Q: The target is 3-oxoacyl-[acyl-carrier-protein] reductase FabG: MSTWLITGCSTGLGRALATSVIAAGHDVVVTARDVGKVADLAATAPERVLALALDVTRPEQVASAVAQAERRFGGVDVLVNNAGYGYRAAVEEGDDADVRRLFETHFFGTVAMIKAVLPGMRTRRSGAIVNISSIGAQITPVGSGYYSAAKCAIEGLSGSLHGELAPLGISVTIVEPGAFRTDFAGRSLTQAATPIDDYAETAGKRRKEHDTLHGTQAGDPAKAATAIITAVEQPQPPGFLLLGSDALAGYRQKAQARADEVDRWEELSASTDYAEE

The starting minibinder is: SEDNVDGMSLDEIRAKFKKLFKQAKELYKEVLKLNKNDPAPVAIAKTEMSYLKKAYKDFKEDPNEETIKIFLGLRYHYKYLWKQKIKEGKEKNQ

Predicted starting complex, target first:
């Protein structure tokens, strides 16, 4: 039995994960920016579930959430960084303020949560950090460049953190989901206000595709939740976990294309070394 | 039963929620009194009460399935937490 703290539990994967972790008998801190949206989860197991308001961009709420988890349950064993939202724009279409807010939630909010739980985890020489990314970090679809960049930033951070924390008995897992049936495709996605006509056949198509795909995605959020729990409970959790056959295929295709391009330019790439004397 | 509104008219729900909110305020005041020497439970309870007040206000201004669910959920959750804090306060005052 462990204590989980999950950010962004009001809808989608975060809610599915919270539901599955509660059913598995763990202690759980379920969070949302509006605590009312997760109070019903606490009602299912009042002794084991604490519902908290948490905006990961608010340092006082981050500190309070971890302190309350520590007081109620003795600490945080598993942190799941899932809070976030989508953003669709061609790079030139991105509003600067919107893009900065996107990074405040996805990247800096993840950093704040990690820094808040680590002192306790280091003292106990035990813990797991799960960072919810996206297959979009790998395939970088047109019209999703800023969202993909925010997820790549989380993955870069996670890679260094994985090596730093392994000697301390703390695992770090990057999770890259593909397309799952959640409200994300229908409602939790923001877009640039002013499209630029020259991007209609790329970013514009991507926006229209999103509007028509809601409810048709192959991924089951409940099965994603089961996979995450299974991975975290391994004696040695994976550092990197793809979820969904679409994510697997997209990853493999992109990795091969990148390897092929590196091979084509290998002689030029190797030509920059100093000559030996 | 207290946390169930099935089959009630909106007027019945309004009357019930007024009673539930009054009961919640009584528990909240007891938390503050019995835990006055421990500032952390007091500060947390004040924040919880502010969210419950907002949920009640939102229900009064726009009664619908969502505002009803939120008020009931928060009221149930905070009632449980506040009863635990009252128990802790009684043990510390002994």
């Amino acid at each position: 039995m462990s204590t989980w703290l999950i950010t962004g539990c009001s809808t989608g994967l975060g809610r599915a994960l919270a539901t599955s972790v509660i059913a598995a008998g763990h202690d759980v801190v379920v969070t949302a920016r509006d605590v009312g949206k997760v109070a019903d989860l606490a009602a299912t197991a009042p002794e084991r579930v604490l519902a908290l308001a948490l905006d990961v961009t608010r340092p006082e709420q981050v500190a309070s959430a971890v302190a309350q988890a520590e007081r109620r349950f003795g600490g945080v064993d598993v942190l799941v960084n899932n809070a976030g939202y989508g953003y669709r724009a061609a790079v030139e279409e991105g509003d600067d303020a919107d893009v900065r807010r996107l990074f405040e939630t996805h990247f800096f909010g993840t950093v704040a949560m990690i820094k808040a739980v680590l002192p306790g985890m280091r003292t106990r020489r035990s813990g797991a950090i799960v960072n919810i990314s996206s297959i979009g970090a790998q395939i970088t679809p047109v019209g999703s460049g800023y969202y993909s960049a925010a997820k790549c930033a989380i993955e870069g951070l996670s890679g260094s953190l994985h090596g730093e924390l392994a000697p301390l008995g703390i695992s770090v897992t990057i999770v890259e989901p593909g397309a799952f049936r959640t409200d994300f495709a229908g409602r939790s996605l923001t877009q640039a206000a002013t499209p630029i006509d020259d991007y209609a056949e790329t970013a514009g198509k991507r926006r229209k595709e999103h509007d028509t795909l809601h409810g048709t995605q192959a991924g089951d959020p409940a099965k994603a939740a089961t996979a995450i729990i299974t991975a975290v409970e391994q004696p040695q959790p994976p550092g990197f976990l793809l979820l969904g056959s679409d994510a697997l295929a997209g990853y493999r295709q992109k990795a091969q294309a990148r390897a092929d391009e590196v091979d084509r330019w290998e002689e030029l790439s190797a030509s920059t070394d100093y000559a030996e004397e | 039963s207290e946390d169930n509104v099935d089959g009630m008219s909106l007027d019945e729900i309004r009357a019930k929620f007024k009673k539930l909110f009054k009961q919640a305020k009584e528990l909240y005041k007891e938390v503050l009194k019995l835990n006055k020497n421990d500032p952390a439970p007091v500060a947390i309870a004040k924040t919880e009460m502010s969210y419950l007040k907002k949920a009640y206000k939102d229900f009064k201004e726009d009664p619908n399935e969502e505002t009803i669910k939120i008020f009931l959920g928060l009221r149930y959750h905070y009632k449980y937490l506040w009863k635990q804090k009252i128990k802790e306060g009684k043990e510390k005052n002994q």

Where do they meet?

A: Binder helices 2 and 3 face a patch of FabG that includes V35, G36, A39, A42, A43, P46, L50 and A51, along with the polar D40, E47, Q68, R71 and R72. All structures and binding effects here are computed, and none is experimentally tested.

Q: With the start as the reference, what does G73V/L74N do?

A: In binder helix 3, G73 grazes target A39, while L74 rests on target V35, G36 and A39. Computed binding goes down sharply, and no reliable pose emerges. Crowding by valine or lost hydrophobic contact could be responsible.

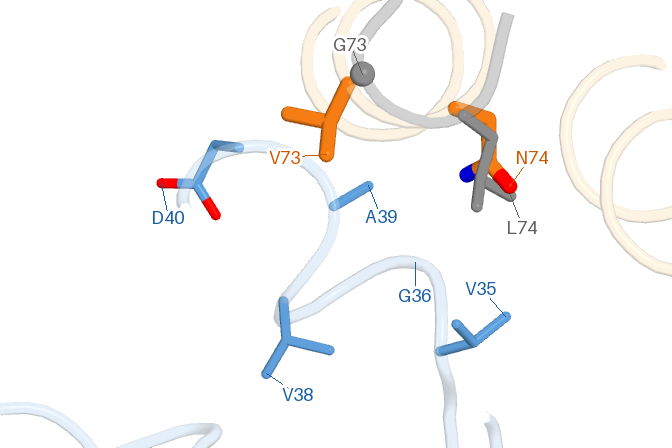
G73V/L74N laid onto the reference pose, with old side chains gray, new ones orange, and target V35, G36, A39 and D40 blue. Throughout, dashed lines are the polar contacts of just the one model drawn; only those that persist from model to model count as bonds in the text.

Q: What about H77M?

A: Binder H77, in helix 3, lies against target A42, L50 and A51 and hydrogen-bonds to the A51 backbone. The mutation is predicted to impair binding severely. The pose is uncertain, plausibly because methionine cannot supply that bond.

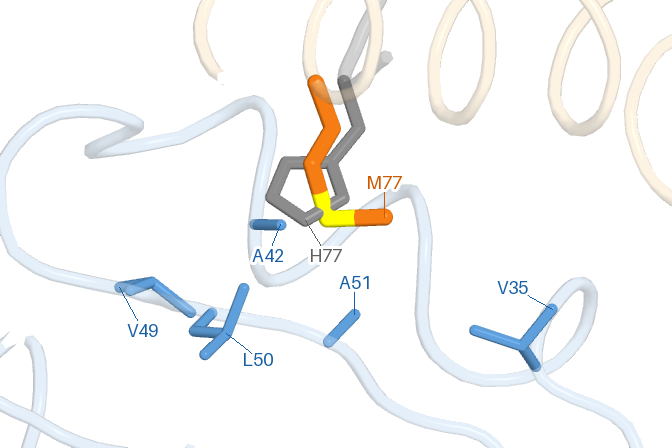
H77M near target A42, L50 and A51.

Q: And H77V/Y80A?

A: This replaces the same histidine and binder Y80, which covers target loop residues P46 and E47. The variant is a far poorer predicted binder, with no dependable placement. It probably gives up both a hydrogen bond and ring packing, though their costs cannot be separated.

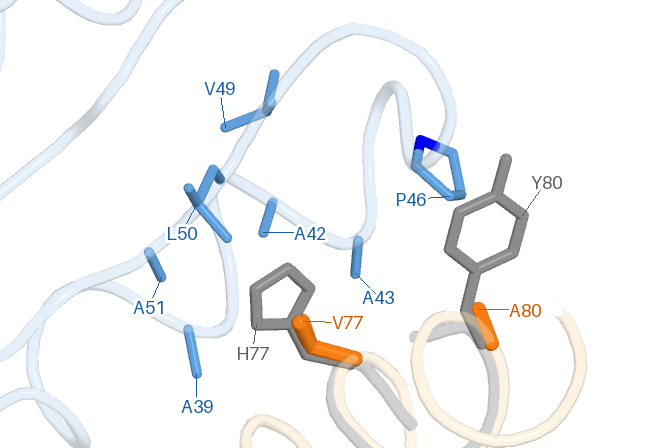
H77V/Y80A laid onto the reference pose, near target A42, P46, L50 and A51.

Q: How does L81H fare?

A: Binder L81, further along helix 3, meets target L50. Computed binding goes down steeply, leaving no trustworthy pose. A polar ring is probably a poor partner for that leucine.

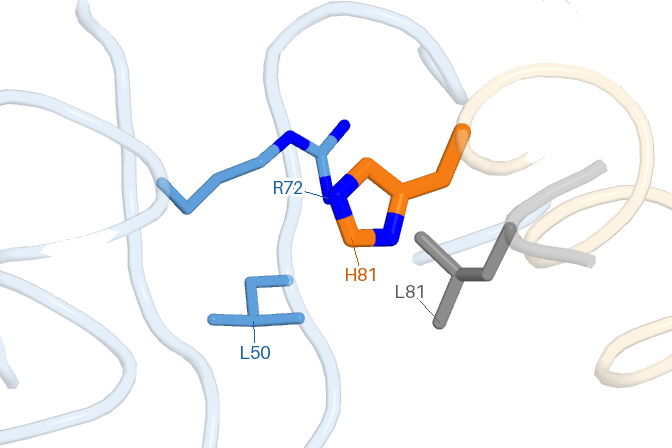
L81H beside target L50 and R72.

Q: What happens with I70V/Y80H?

A: Binder I70, in helix 3, sits over target G36, and Y80 over target P46 and E47. The pair is predicted to diminish binding. The new contacts are uncertain, but both smaller side chains may cover less surface.

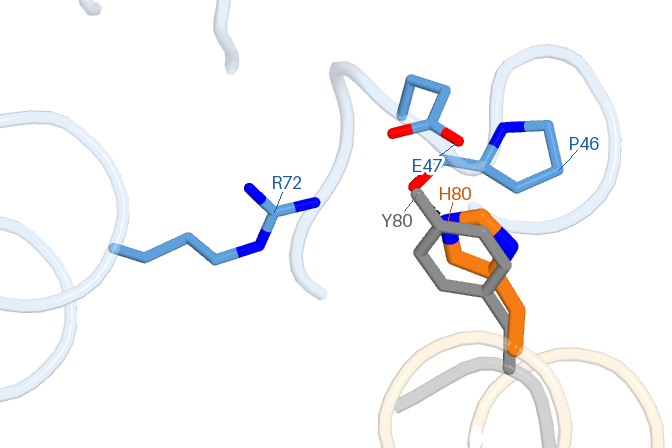
Y80H beside target P46 and E47.

Q: What does Y76K do?

A: Binder Y76, in helix 3, leans on target A43 and P46. Lysine is predicted to improve binding, and this variant becomes the reference. It keeps contact with A43 and adds a hydrogen bond to that residue's backbone, which may explain the gain.

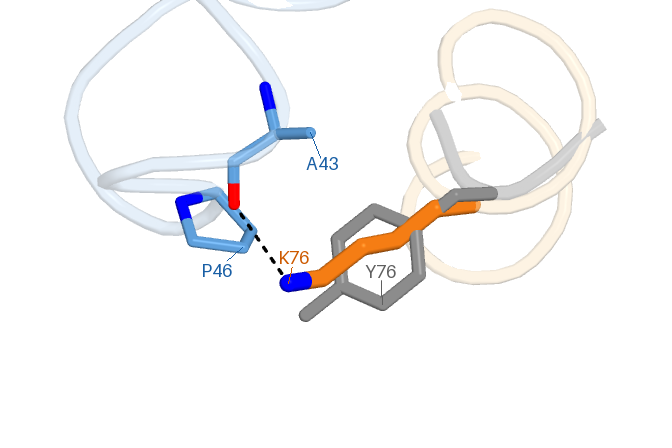
Y76K beside target A43 and P46.

Q: And P41V/H77Q?

A: Binder P41, in helix 2, contacts target R71, while H77 bonds to the target A51 backbone. Together the mutations are predicted to boost binding greatly, and both enter the reference.

Binder Q77 keeps the bond and touches target A42 and A51, but not L50. V41 only skims target R71, which now has the like-charged binder K85 nearby, and binder L74 loses target G36. Glutamine may form the bond with better geometry, or removing proline may help helix 2. This round isolates neither effect.

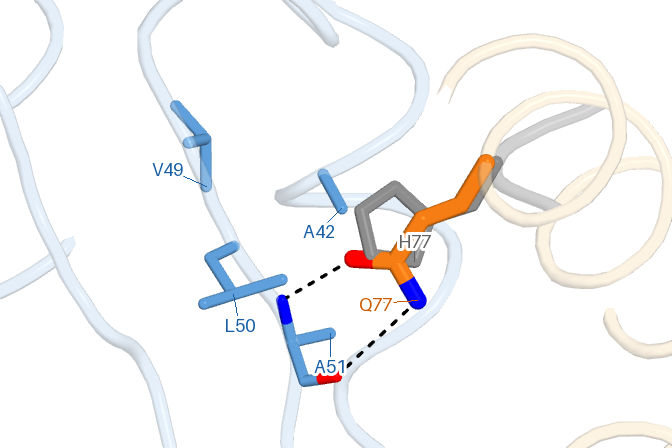
H77Q near target A42, L50 and A51.

Q: What comes of K76V/K85D?

A: In the reference, binder K76 touches target A43 and P46 and bonds to the A43 backbone. Binder K85, also in helix 3, sits near target R71. Computed binding goes up, so both mutations carry forward.

V76 retains the packing without the bond, while D85 forms salt bridges with target R71 and R72. Binder L81 gains contact with R72, and binder D38 loses a bridge to R71. Turning repulsion into attraction is a likely benefit, though valine may contribute.

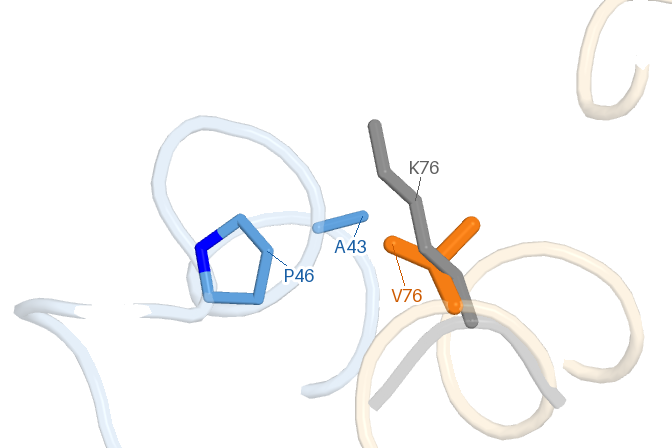
K76V beside target A43 and P46.

Q: How about K69R/Y80Q?

A: Binder K69, in helix 3, lies against target D40, and Y80 still covers target P46 and E47. This is a much poorer predicted binder. R69 keeps its contact, but Q80 hardly reaches the loop, suggesting that the missing ring matters, although this round cannot rule out a cost from arginine.

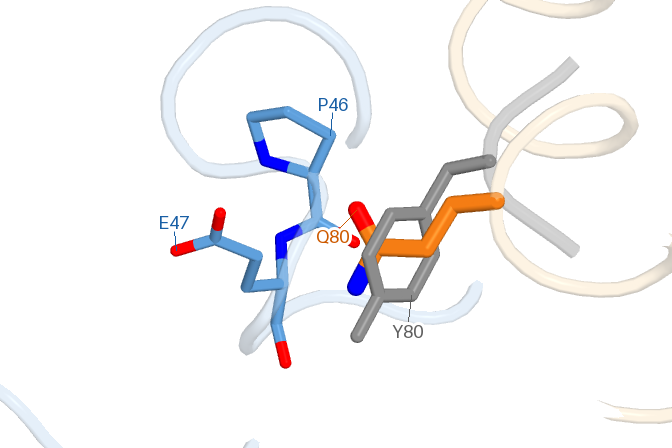
Y80Q beside target P46 and E47.

Q: What does L74W change?

A: Binder L74 now rests on target V35 and A39. Tryptophan is predicted to impair binding strongly. It keeps both contacts and adds target A51, so the contacts alone do not explain the result. Its bulk may strain the fit.

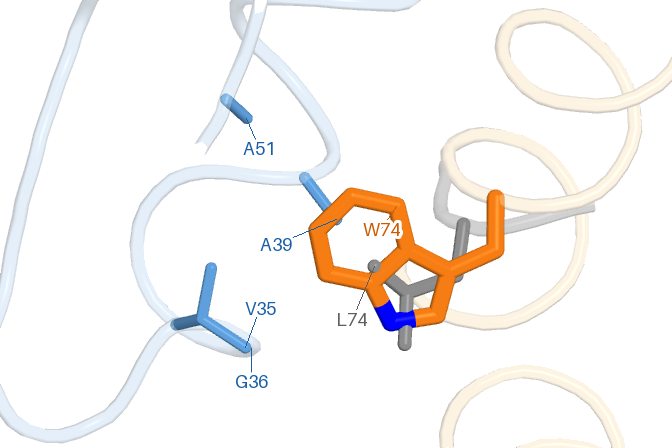
L74W near target V35, A39 and A51.

Q: And E48D/Q77N?

A: Binder E48, in helix 2, brushes target Q68, while Q77 meets target A42 and bonds to the A51 backbone. Computed binding goes down a long way. D48 has no consistent partner, yet N77 keeps the packing and the bond. Little in the contacts accounts for such a drop, though the shorter amide may reach awkwardly.

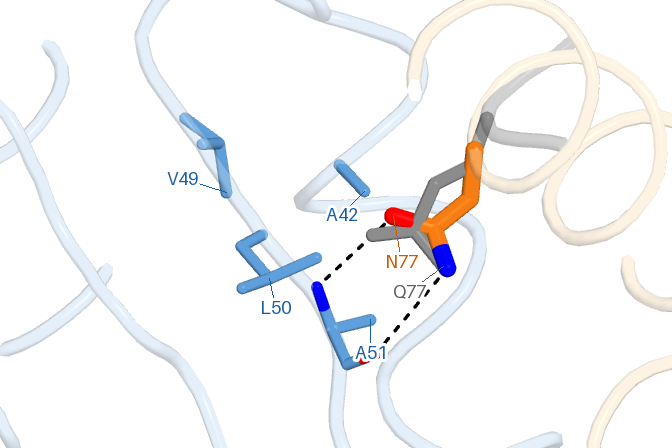
Q77N near target A42, L50 and A51.

Q: What is the effect of G73A/Q84E?

A: Binder G73 lightly touches target A39, D40 and A43, and Q84, in the same helix, grazes target R72. Predicted binding is about unchanged, so the reference stays. A73 settles against A39, E84 remains marginal, and binder K69 gains a salt bridge to D40. There seems to be room for a methyl group at position 73.

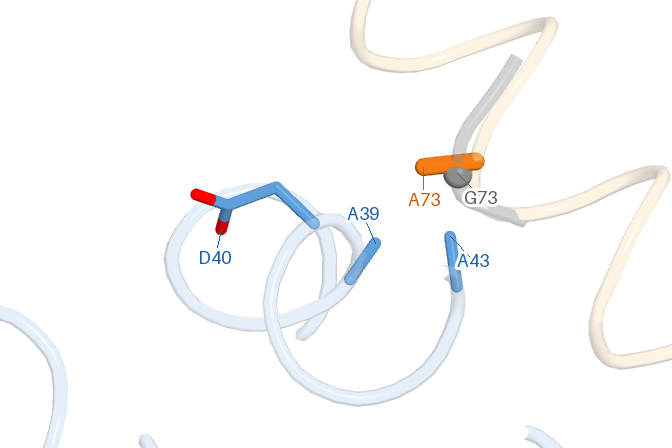
G73A near target A39, D40 and A43.

Q: What about Y51H?

A: Binder Y51, in helix 2, lies on target V35 and A53. Computed binding holds roughly level, and the reference keeps tyrosine. Histidine retains only V35, suggesting that the A53 contact is dispensable.

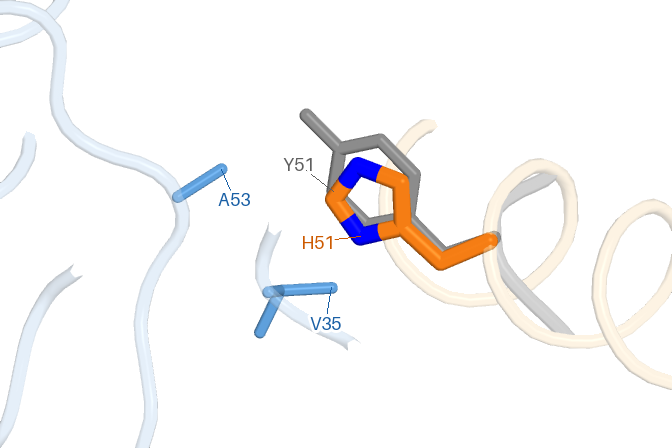
Y51H beside target V35 and A53.

Q: How does L74G compare?

A: It removes the binder side chain covering target V35 and A39. The mutation is predicted to diminish binding. Glycine makes only faint contact with A39, so it probably leaves a gap, and it may also loosen the helix.

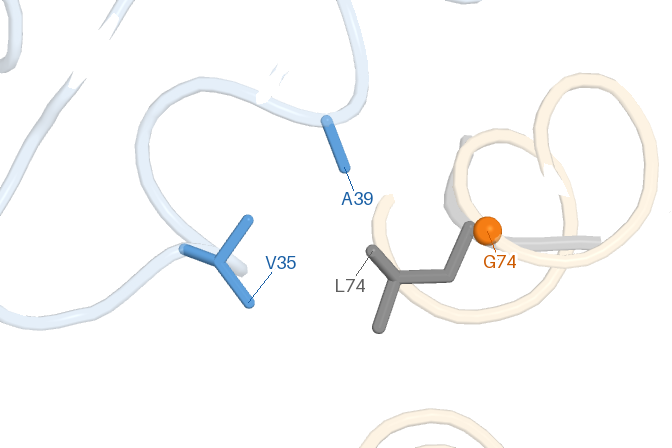
L74G beside target V35 and A39.

Q: And K29E/Q84E?

A: Binder K29, in helix 1, has no lasting target contact, and Q84 just reaches target R72. Predicted binding stays much the same, and neither mutation is kept. E29 still lacks a partner and E84 only grazes R72, so neither charge seems placed to matter.

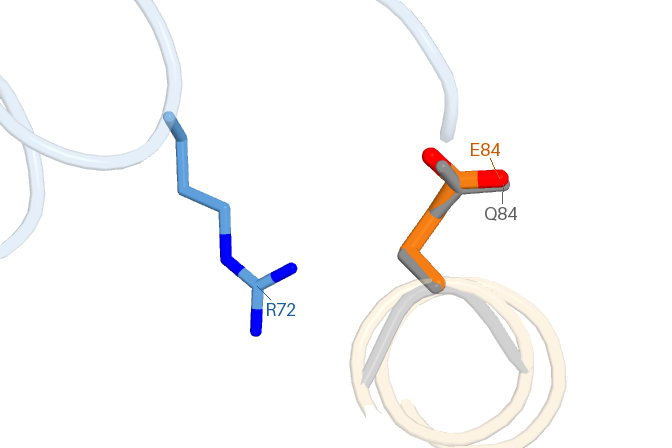
Q84E beside target R72.

Q: Which design comes out best overall?

A: The one carrying P41V/Y76V/H77Q/K85D, a far better predicted binder than the start, with a confidently modeled interface: SEDNVDGMSLDEIRAKFKKLFKQAKELYKEVLKLNKNDPAVVAIAKTEMSYLKKAYKDFKEDPNEETIKIFLGLRVQYKYLWKQDIKEGKEKNQ

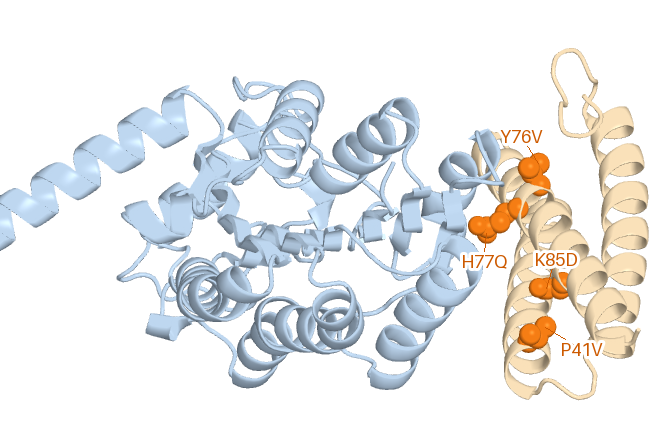
The final complex, with the target pale blue, the binder pale orange, and side chains that differ from the start as orange spheres.

Q: What does this target want from a binder?

A: The predictions favor a helix that combines close nonpolar packing with a hydrogen bond to the target A51 backbone. Glutamine at binder position 77 supplies that bond in the best design. They also favor leucine at 74 over target V35 and A39, tyrosine at 80 over target P46 and E47, and leucine at 81 against target L50 and R72. Binder positions 73 and 76 appear to accept glycine or alanine, and lysine or valine, respectively.

Around this core, acidic binder residues meet basic target ones: D85 with R71 and R72, E88 with R71, and E66 with K37.

On the binder, the predictions disfavor tryptophan or glycine at 74, methionine at 77 and histidine at 81. Smaller residues at 80, valine or asparagine at 77, and G73V/L74N also look unfavorable, though that evidence comes only from paired mutations.